Interface mutations in a minibinder against an RNase H-like HicB family nuclease

The target was an RNase H-like HicB family nuclease from Actinomycetes.

Target sequence: MQQEVTVPYTVEQDEDGIWNAHAQLRPGVGANGSGDTPDEAVEDLRESLTGLVEAFGVPRQITITVETP

Starting binder sequence: MFKKYIEIFEEILEILKKLPPSERIKKIIVLLEKLIILIEKLDGEKDEREKRKIAREIFKEIKEIILELVAAGLKEYAIYFNEFQSELQ

Predicted structure:
């Protein structure tokens, strides 16, 4: 059975020109990804997050609707 | 804090070696042995650029180890690897 999980993340370029992505499932439980492009870093992070969610469980989630400019 | 985690990971390595062998368990052992070597390299490295390179390799190894632990039904060990990578950041 597959389940979709949405996780907020960041991606930033470091001093070496490498893109680093990070996401937290909860305090103390987070994953990292890296790559030569932002997309590569996010894909690496996606793999890391998959392992974390399968190991630690699906986080509790809430969906909201907002007005944006 | 590197000594603490090397000791933890060596203990996990010994536990894995006592389990019934499988291709997946053998892969986890290899990945964990590589992780320990990377931690020792990071511990001895003084150049900040090289430290960042080694740390990225460590995160990649931890990613693979956790994925393999889950697939092997050994996910209870994932917490130790997650704790270590959190300390590295």
């Amino acid at each position: 059975m597959q389940q979709e999980v949405t996780v907020p993340y960041t991606v930033e370029q470091d001093e070496d020109g490498i893109w680093n992505a990070h996401a937290q499932l909860r305090p103390g439980v987070g994953a990292n990804g890296s790559g030569d492009t932002p997309d590569e870093a996010v894909e690496d992070l996606r793999e890391s997050l998959t392992g974390l969610v399968e190991a630690f469980g699906v986080p509790r989630q809430i969906t909201i609707t907002v007005e944006t400019p | 804090m590197f000594k603490k985690y090397i000791e933890i990971f060596e203990e996990i390595l010994e536990i894995l070696k006592k389990l019934p062998p499988s291709e997946r368990i053998k892969k986890i052992i290899v990945l964990l042995e590589k992780l320990i070597i990377l931690i020792e390299k990071l511990d001895g490295e003084k150049d900040e650029r090289e430290k960042r390179k080694i740390a990225r390799e460590i995160f990649k190894e931890i990613k693979e180890i956790i994925l393999e632990l889950v697939a092997a039904g050994l996910k209870e060990y994932a917490i130790y690897f997650n704790e270590f990578q959190s300390e590295l950041q």

The structures and the effects of each sequence change were inferred from computational predictions, not measured.

1. With L67V, the predicted association with the target deteriorated sharply. Leu67, on the binder's third helix, had rested against Gly51 in a target helix, and the mutant could not be placed reliably on the target. Glycine has no side chain, so its partner has to reach all the way to the backbone. The shorter, beta-branched valine may have fallen short, and it is also less comfortable in a helix.

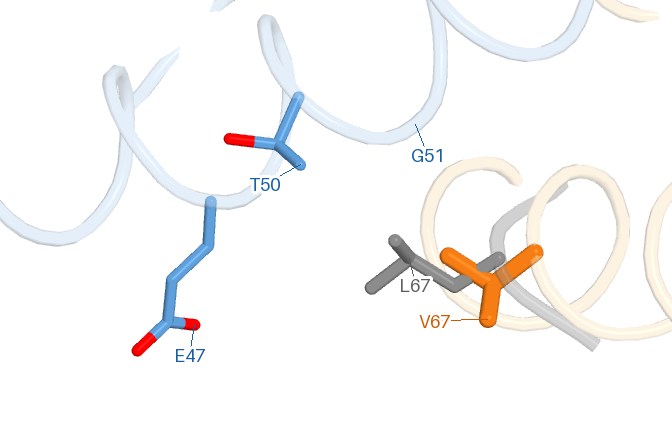
L67V near target Glu47, Thr50 and Gly51, with the old side chain gray, the new one orange and target residues blue. Each close-up shows one of several predicted models, with close polar atoms joined by dashes; some don't hold up in repeat predictions, and the text doesn't count them.

2. When I66E went in, the starting design remained the better predicted binder. Binder Ile66 had also lain against target Gly51, whereas the glutamate only grazed target Leu52 and Phe56. Binder Arg56 and Lys63 lost their packing against target Ser34 and Glu47, respectively. A carboxylate is costly to shield from water, which probably made it a poor fit beside this hydrophobic patch.

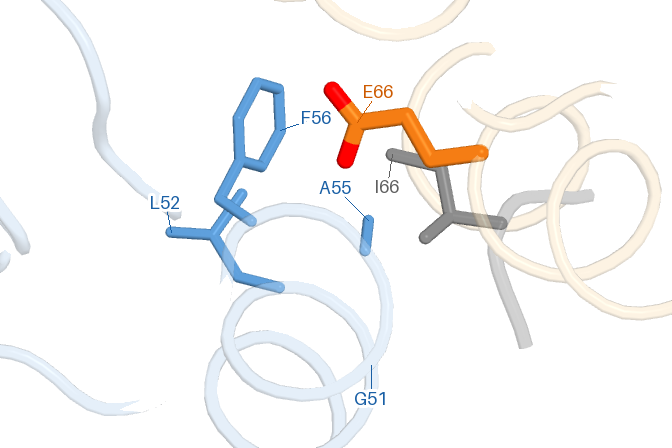
I66E with target Gly51, Leu52, Ala55 and Phe56.

3. Relative to the starting design, K63T made the predicted interaction much weaker. Binder Lys63 had formed salt bridges with target Asp44 and Glu47 while lying against Glu47 and Ser48. No dependable arrangement emerged for the mutant, but threonine presumably lacked both the length and the positive charge to serve that acidic stretch of helix.

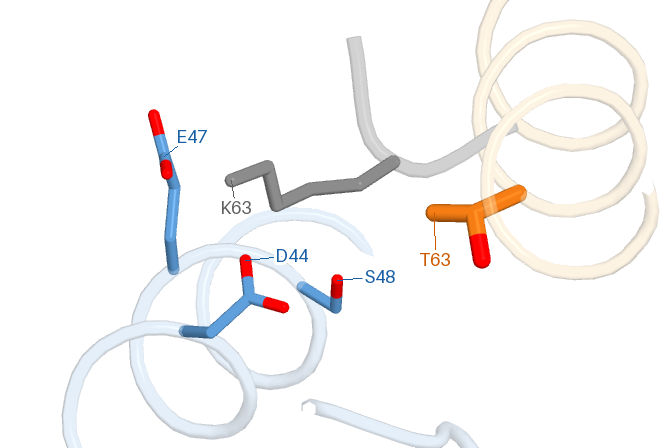
K63T beside target Asp44, Glu47 and Ser48.

4. K63N/V70L/K75M appeared to impair predicted binding severely. The binder gave up the Lys63 charge, along with the original side chains of Val70, which had touched target Glu54 and Ala55, and Lys75, which had touched that same alanine. The modelled complex was too uncertain to read. Losing Lys63 could have been enough, judging by mutant 3, though the other mutations were not separated from it.

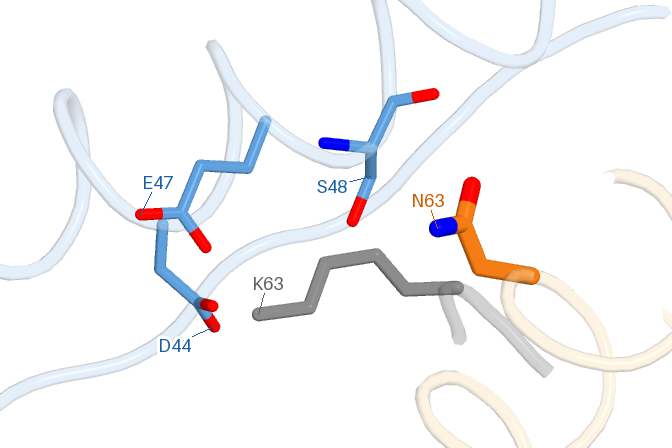
K63N with target Asp44, Glu47 and Ser48.

5. Given R49T/R56Q/V70K, the binder was expected to bind far worse. Binder Arg49 had paired with target Asp16, and binder Arg56 with both Asp14 and Asp16, while also leaning on target Ile18 and Ser34. The mutant had no trustworthy binding geometry. Stripping positive charge from opposite this acidic patch was a plausible cause, but the new lysine at position 70 may have contributed.

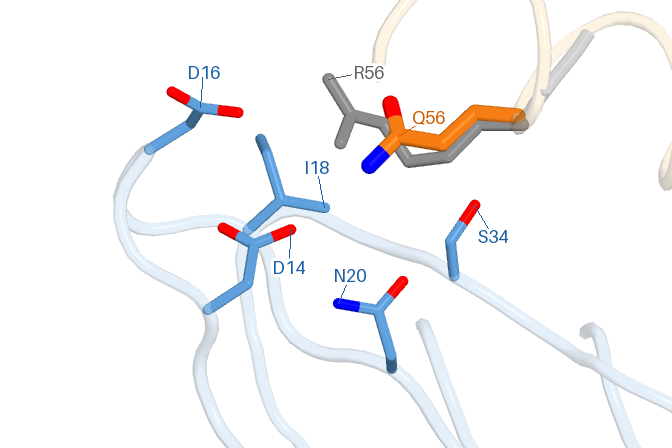
R56Q laid onto the earlier design's pose, with target Asp14, Asp16, Ile18, Asn20 and Ser34.

6. With Q85L, the computed association deteriorated greatly. Gln85, on the binder's fourth helix, had hydrogen-bonded to the backbone of Gly30 in a target strand. Leucine has no polar side-chain group to offer there, and the loss of that bond may explain why the mutant found no convincing position on the target.

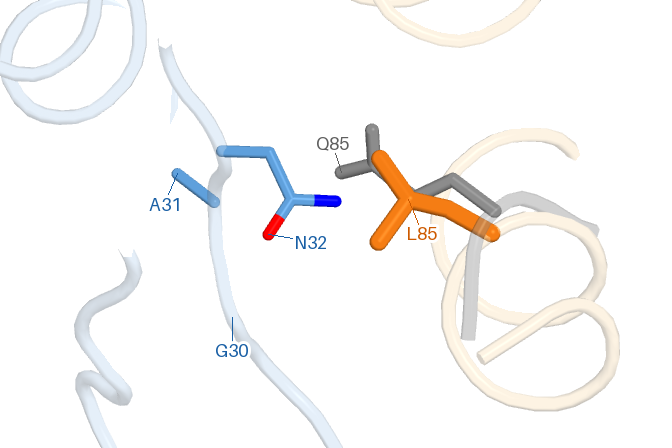
Q85L alongside target Gly30, Ala31 and Asn32.

7. When R49V/F59Y/I79V went in, the starting design was roughly matched as a predicted binder. Binder Tyr59 still lay against target Asn32, and binder Val79 against target Phe56, so both conservative mutations preserved their contacts. Valine at binder position 49 lost the salt bridge and scarcely reached target Asp16, suggesting that this bridge was dispensable. The mutations were not carried forward.

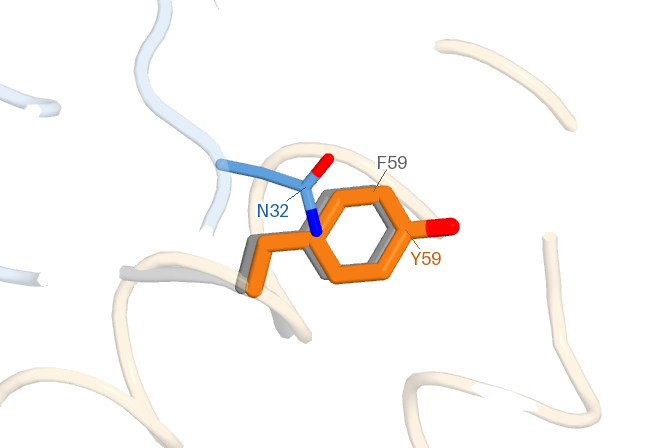
F59Y next to target Asn32.

8. Compared with the starting design, R52M/F59L/K63L made the modelled interaction far weaker. Binder Arg52 had formed salt bridges with target Glu15 and Asp16, so this mutant lost positive charge opposite both acidic patches, as well as the aromatic ring over target Asn32. Its own contacts could not be established. The result fitted a need for binder Lys63 without showing how much the other two positions mattered.

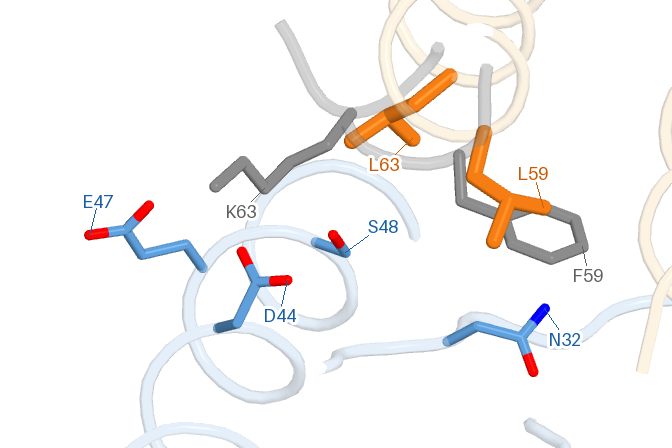
K63L and F59L with target Asn32, Asp44, Glu47 and Ser48.

9. N82H appeared to impair predicted binding. Binder Asn82 had hydrogen-bonded to the backbones of target Gly28 and Gly30 and touched Val29 and Phe56. Histidine kept most of this and reached target Leu52, but dropped the Gly28 bond. Binder Arg49, Arg56 and Phe59 also lost packing against target Asp16, Ser34 and Asn32, respectively, so the bulkier ring may have shifted how the whole binder sat.

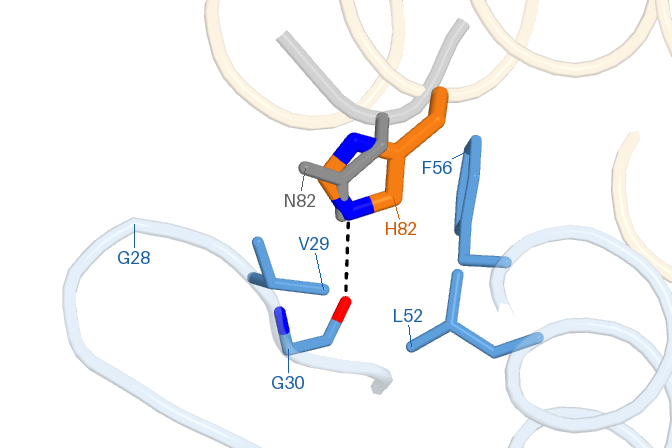
N82H among target Gly28, Val29, Gly30, Leu52 and Phe56.

10. Given A78L, the binder was predicted to bind much worse. Binder Ala78 had sat against target Phe56, and with leucine there was no credible model of the complex. A larger hydrophobic residue can look attractive beside an aromatic ring, but the alanine methyl group probably already filled the available space.

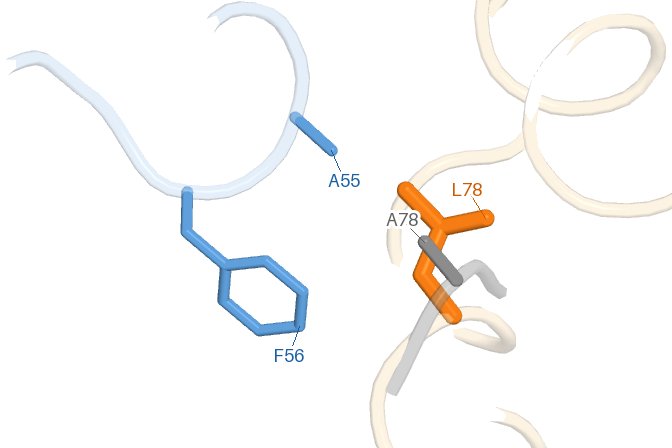
A78L beside target Ala55 and Phe56.

11. With A55T/V70P/E87L, the predicted association improved, and all three mutations were carried forward in the best design so far. Binder Pro70 touched target Glu54 and Ala55 as valine had, while binder positions 55 and 87 had no consistent target contact before or after. Binder Ile66 gained contact with target Leu52, binder Lys75 left target Ala55, and binder Gln89 traded its hydrogen bond to target Asn32 for packing. Proline may have reshaped the end of the third helix, but the contacts did not clearly explain the gain or single out one mutation.

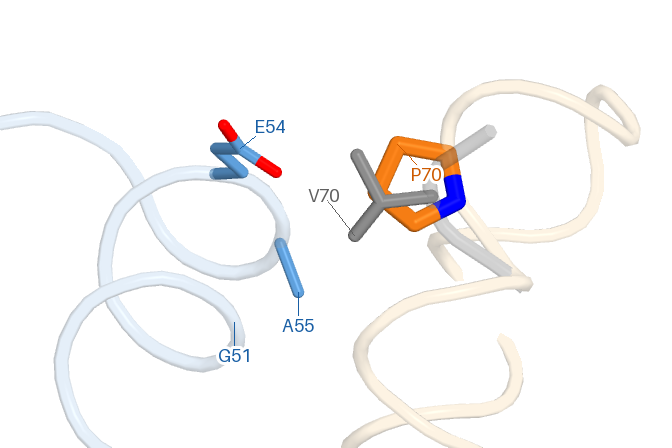
V70P with target Gly51, Glu54 and Ala55.

12. When R56Q/P70N/I79Y went in, the best design so far remained the better predicted binder by a wide margin. Binder Gln56 hydrogen-bonded to target Asn20 in place of the arginine's salt bridges and packing. Binder Asn70 bonded to the backbone of target Gly51 instead of resting on Glu54 and Ala55. Binder Tyr79 only brushed target Phe56, and binder Ile66 lost target Leu52. The new hydrogen bonds apparently could not repay these losses. As in mutant 5, R56Q was a suspect but was not isolated.

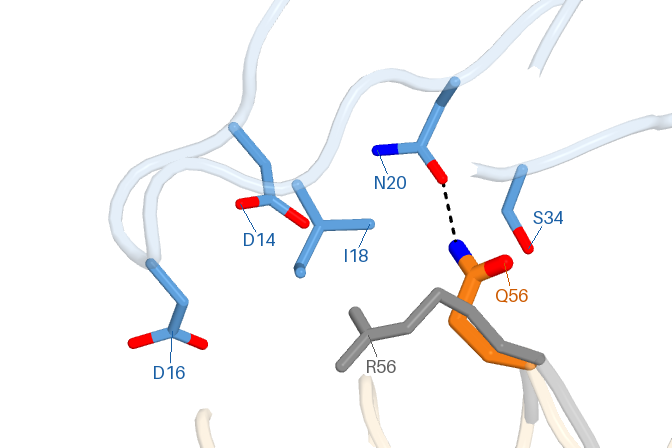
R56Q near target Asp14, Asp16, Ile18, Asn20 and Ser34.

13. Relative to the best design so far, K60Y/K63S/I79L made the predicted interaction much weaker. Binder Lys60 had hydrogen-bonded to target Ser34 and paired with Asp44, whereas tyrosine found no lasting partner. Binder Ser63 reached only target Ser48, and binder Leu79 hardly met target Phe56. Binder Arg56 also lost its bridge to target Asp16, and contacts shifted around binder Asn82 and Gln89. Leaving target Asp44 and Glu47 without their lysines was the likeliest cause, consistent with every other replacement of Lys63.

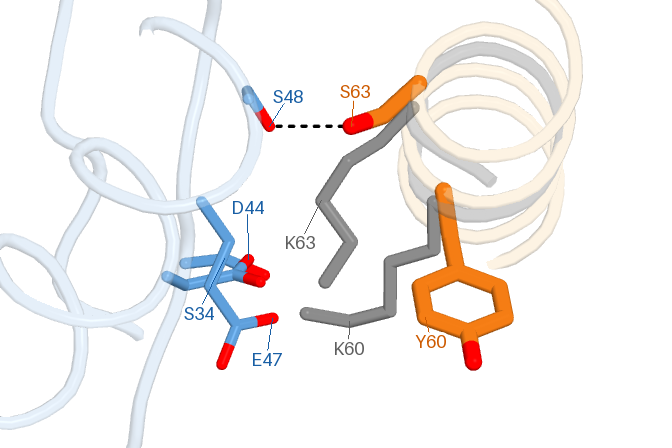
K63S and K60Y with target Ser34, Asp44, Glu47 and Ser48.

14. R49K appeared to have essentially no effect on predicted binding, and it was not kept. The binder's lysine still touched target Asp16 but formed no salt bridge. Together with mutant 7, this suggested a tolerant position, perhaps because binder Arg52 and Arg56 already paired with the same aspartate.

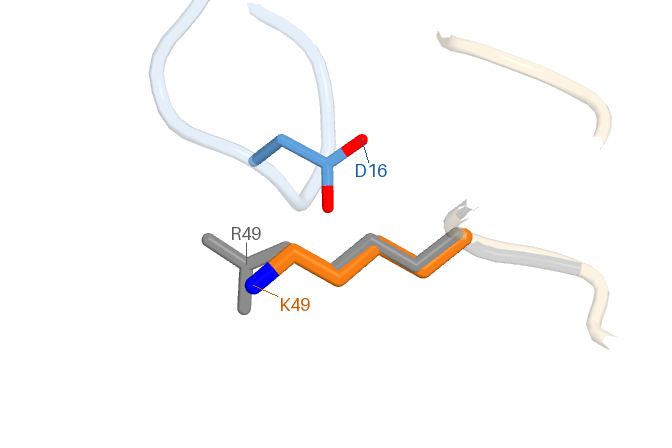
R49K next to target Asp16.

15. Given Q85R, the binder was expected to bind better, and this mutant became the best design so far. Binder Arg85 kept the hydrogen bond to the target Gly30 backbone, settled against that residue and added a bond to target Asn32. Binder Asn82 moved its backbone bond from target Gly28 to Gly30 and touched Val29, while binder Gln89 regained its bond to target Asn32. In exchange, binder Lys60 lost its bond to the target Ser34 backbone, and binder Ile66 lost target Leu52. Arginine's length and extra hydrogen-bond donors probably let it engage more of the strand.

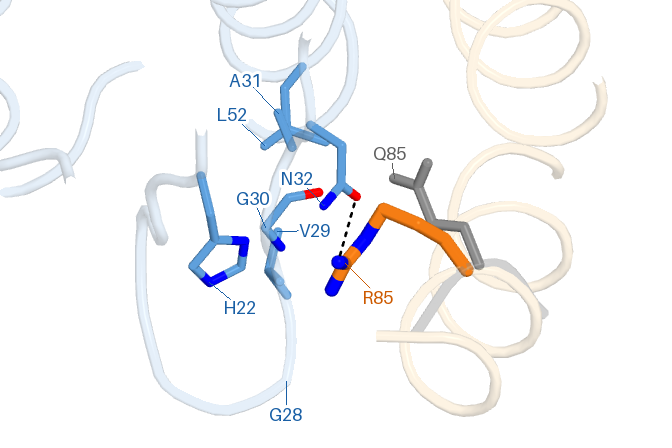
Q85R with target His22, Gly28 through Asn32, and Leu52.

16. With R85F, the predicted association deteriorated, so arginine stayed. The binder's phenylalanine lay across target His22, Gly30, Ala31 and Asn32, and binder Ile66 recovered target Leu52, but the ring could make none of arginine's hydrogen bonds. As with leucine in mutant 6, a nonpolar side chain seemed a poor substitute for a donor here, even with broader packing.

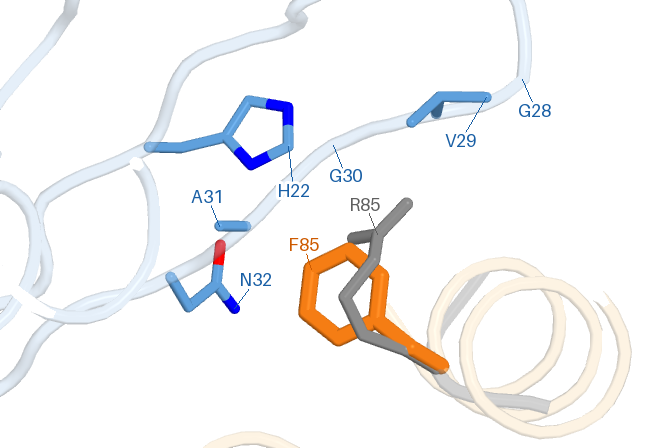
R85F with target His22 and Gly28 through Asn32.

The best design overall was mutant 15, which carried A55T/V70P/Q85R/E87L and was predicted to bind far better than the starting design.

Final binder sequence: MFKKYIEIFEEILEILKKLPPSERIKKIIVLLEKLIILIEKLDGEKDEREKRKITREIFKEIKEIILELPAAGLKEYAIYFNEFRSLLQ

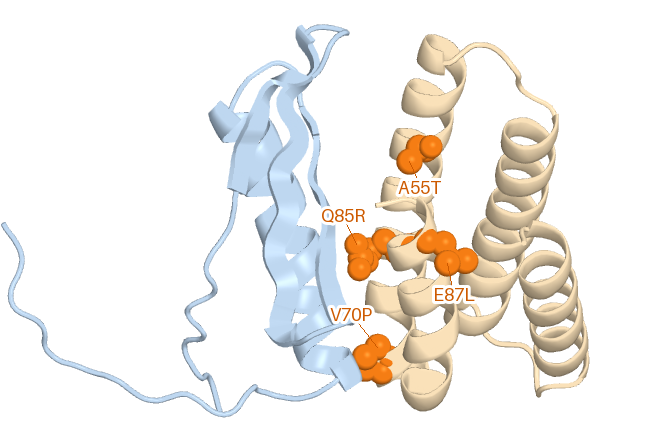
The whole final complex, with the target pale blue, the binder pale orange and side chains that differ from the start as orange spheres.

Against this target, the predictions favored a binder with long, positively charged side chains along its third helix. The clearest case was Lys63, opposite target Asp44 and Glu47, since every mutant that replaced it fared far worse. Binder Lys60 near target Asp44, and binder Arg52 and Arg56 facing target Asp14 through Asp16, also looked worth keeping, although they were changed only in combinations. Binder position 49 was more forgiving.

Around target Gly51, Ala55 and Phe56, the predictions favored nonpolar residues of closely fitting size: binder Ile66, Leu67, a small Ala78, and isoleucine or valine at 79. Binder Pro70 was favored as part of a set with Thr55 and Leu87. Along the target strand from Val29 to Asn32, they favored hydrogen-bond donors on the binder, namely a compact asparagine at 82 and arginine at 85, with either phenylalanine or tyrosine tolerated at 59. The binder changes they argued against were removing the charge at 63, placing an acid at 66, shortening 67, enlarging 78 or 82, and making 85 hydrophobic.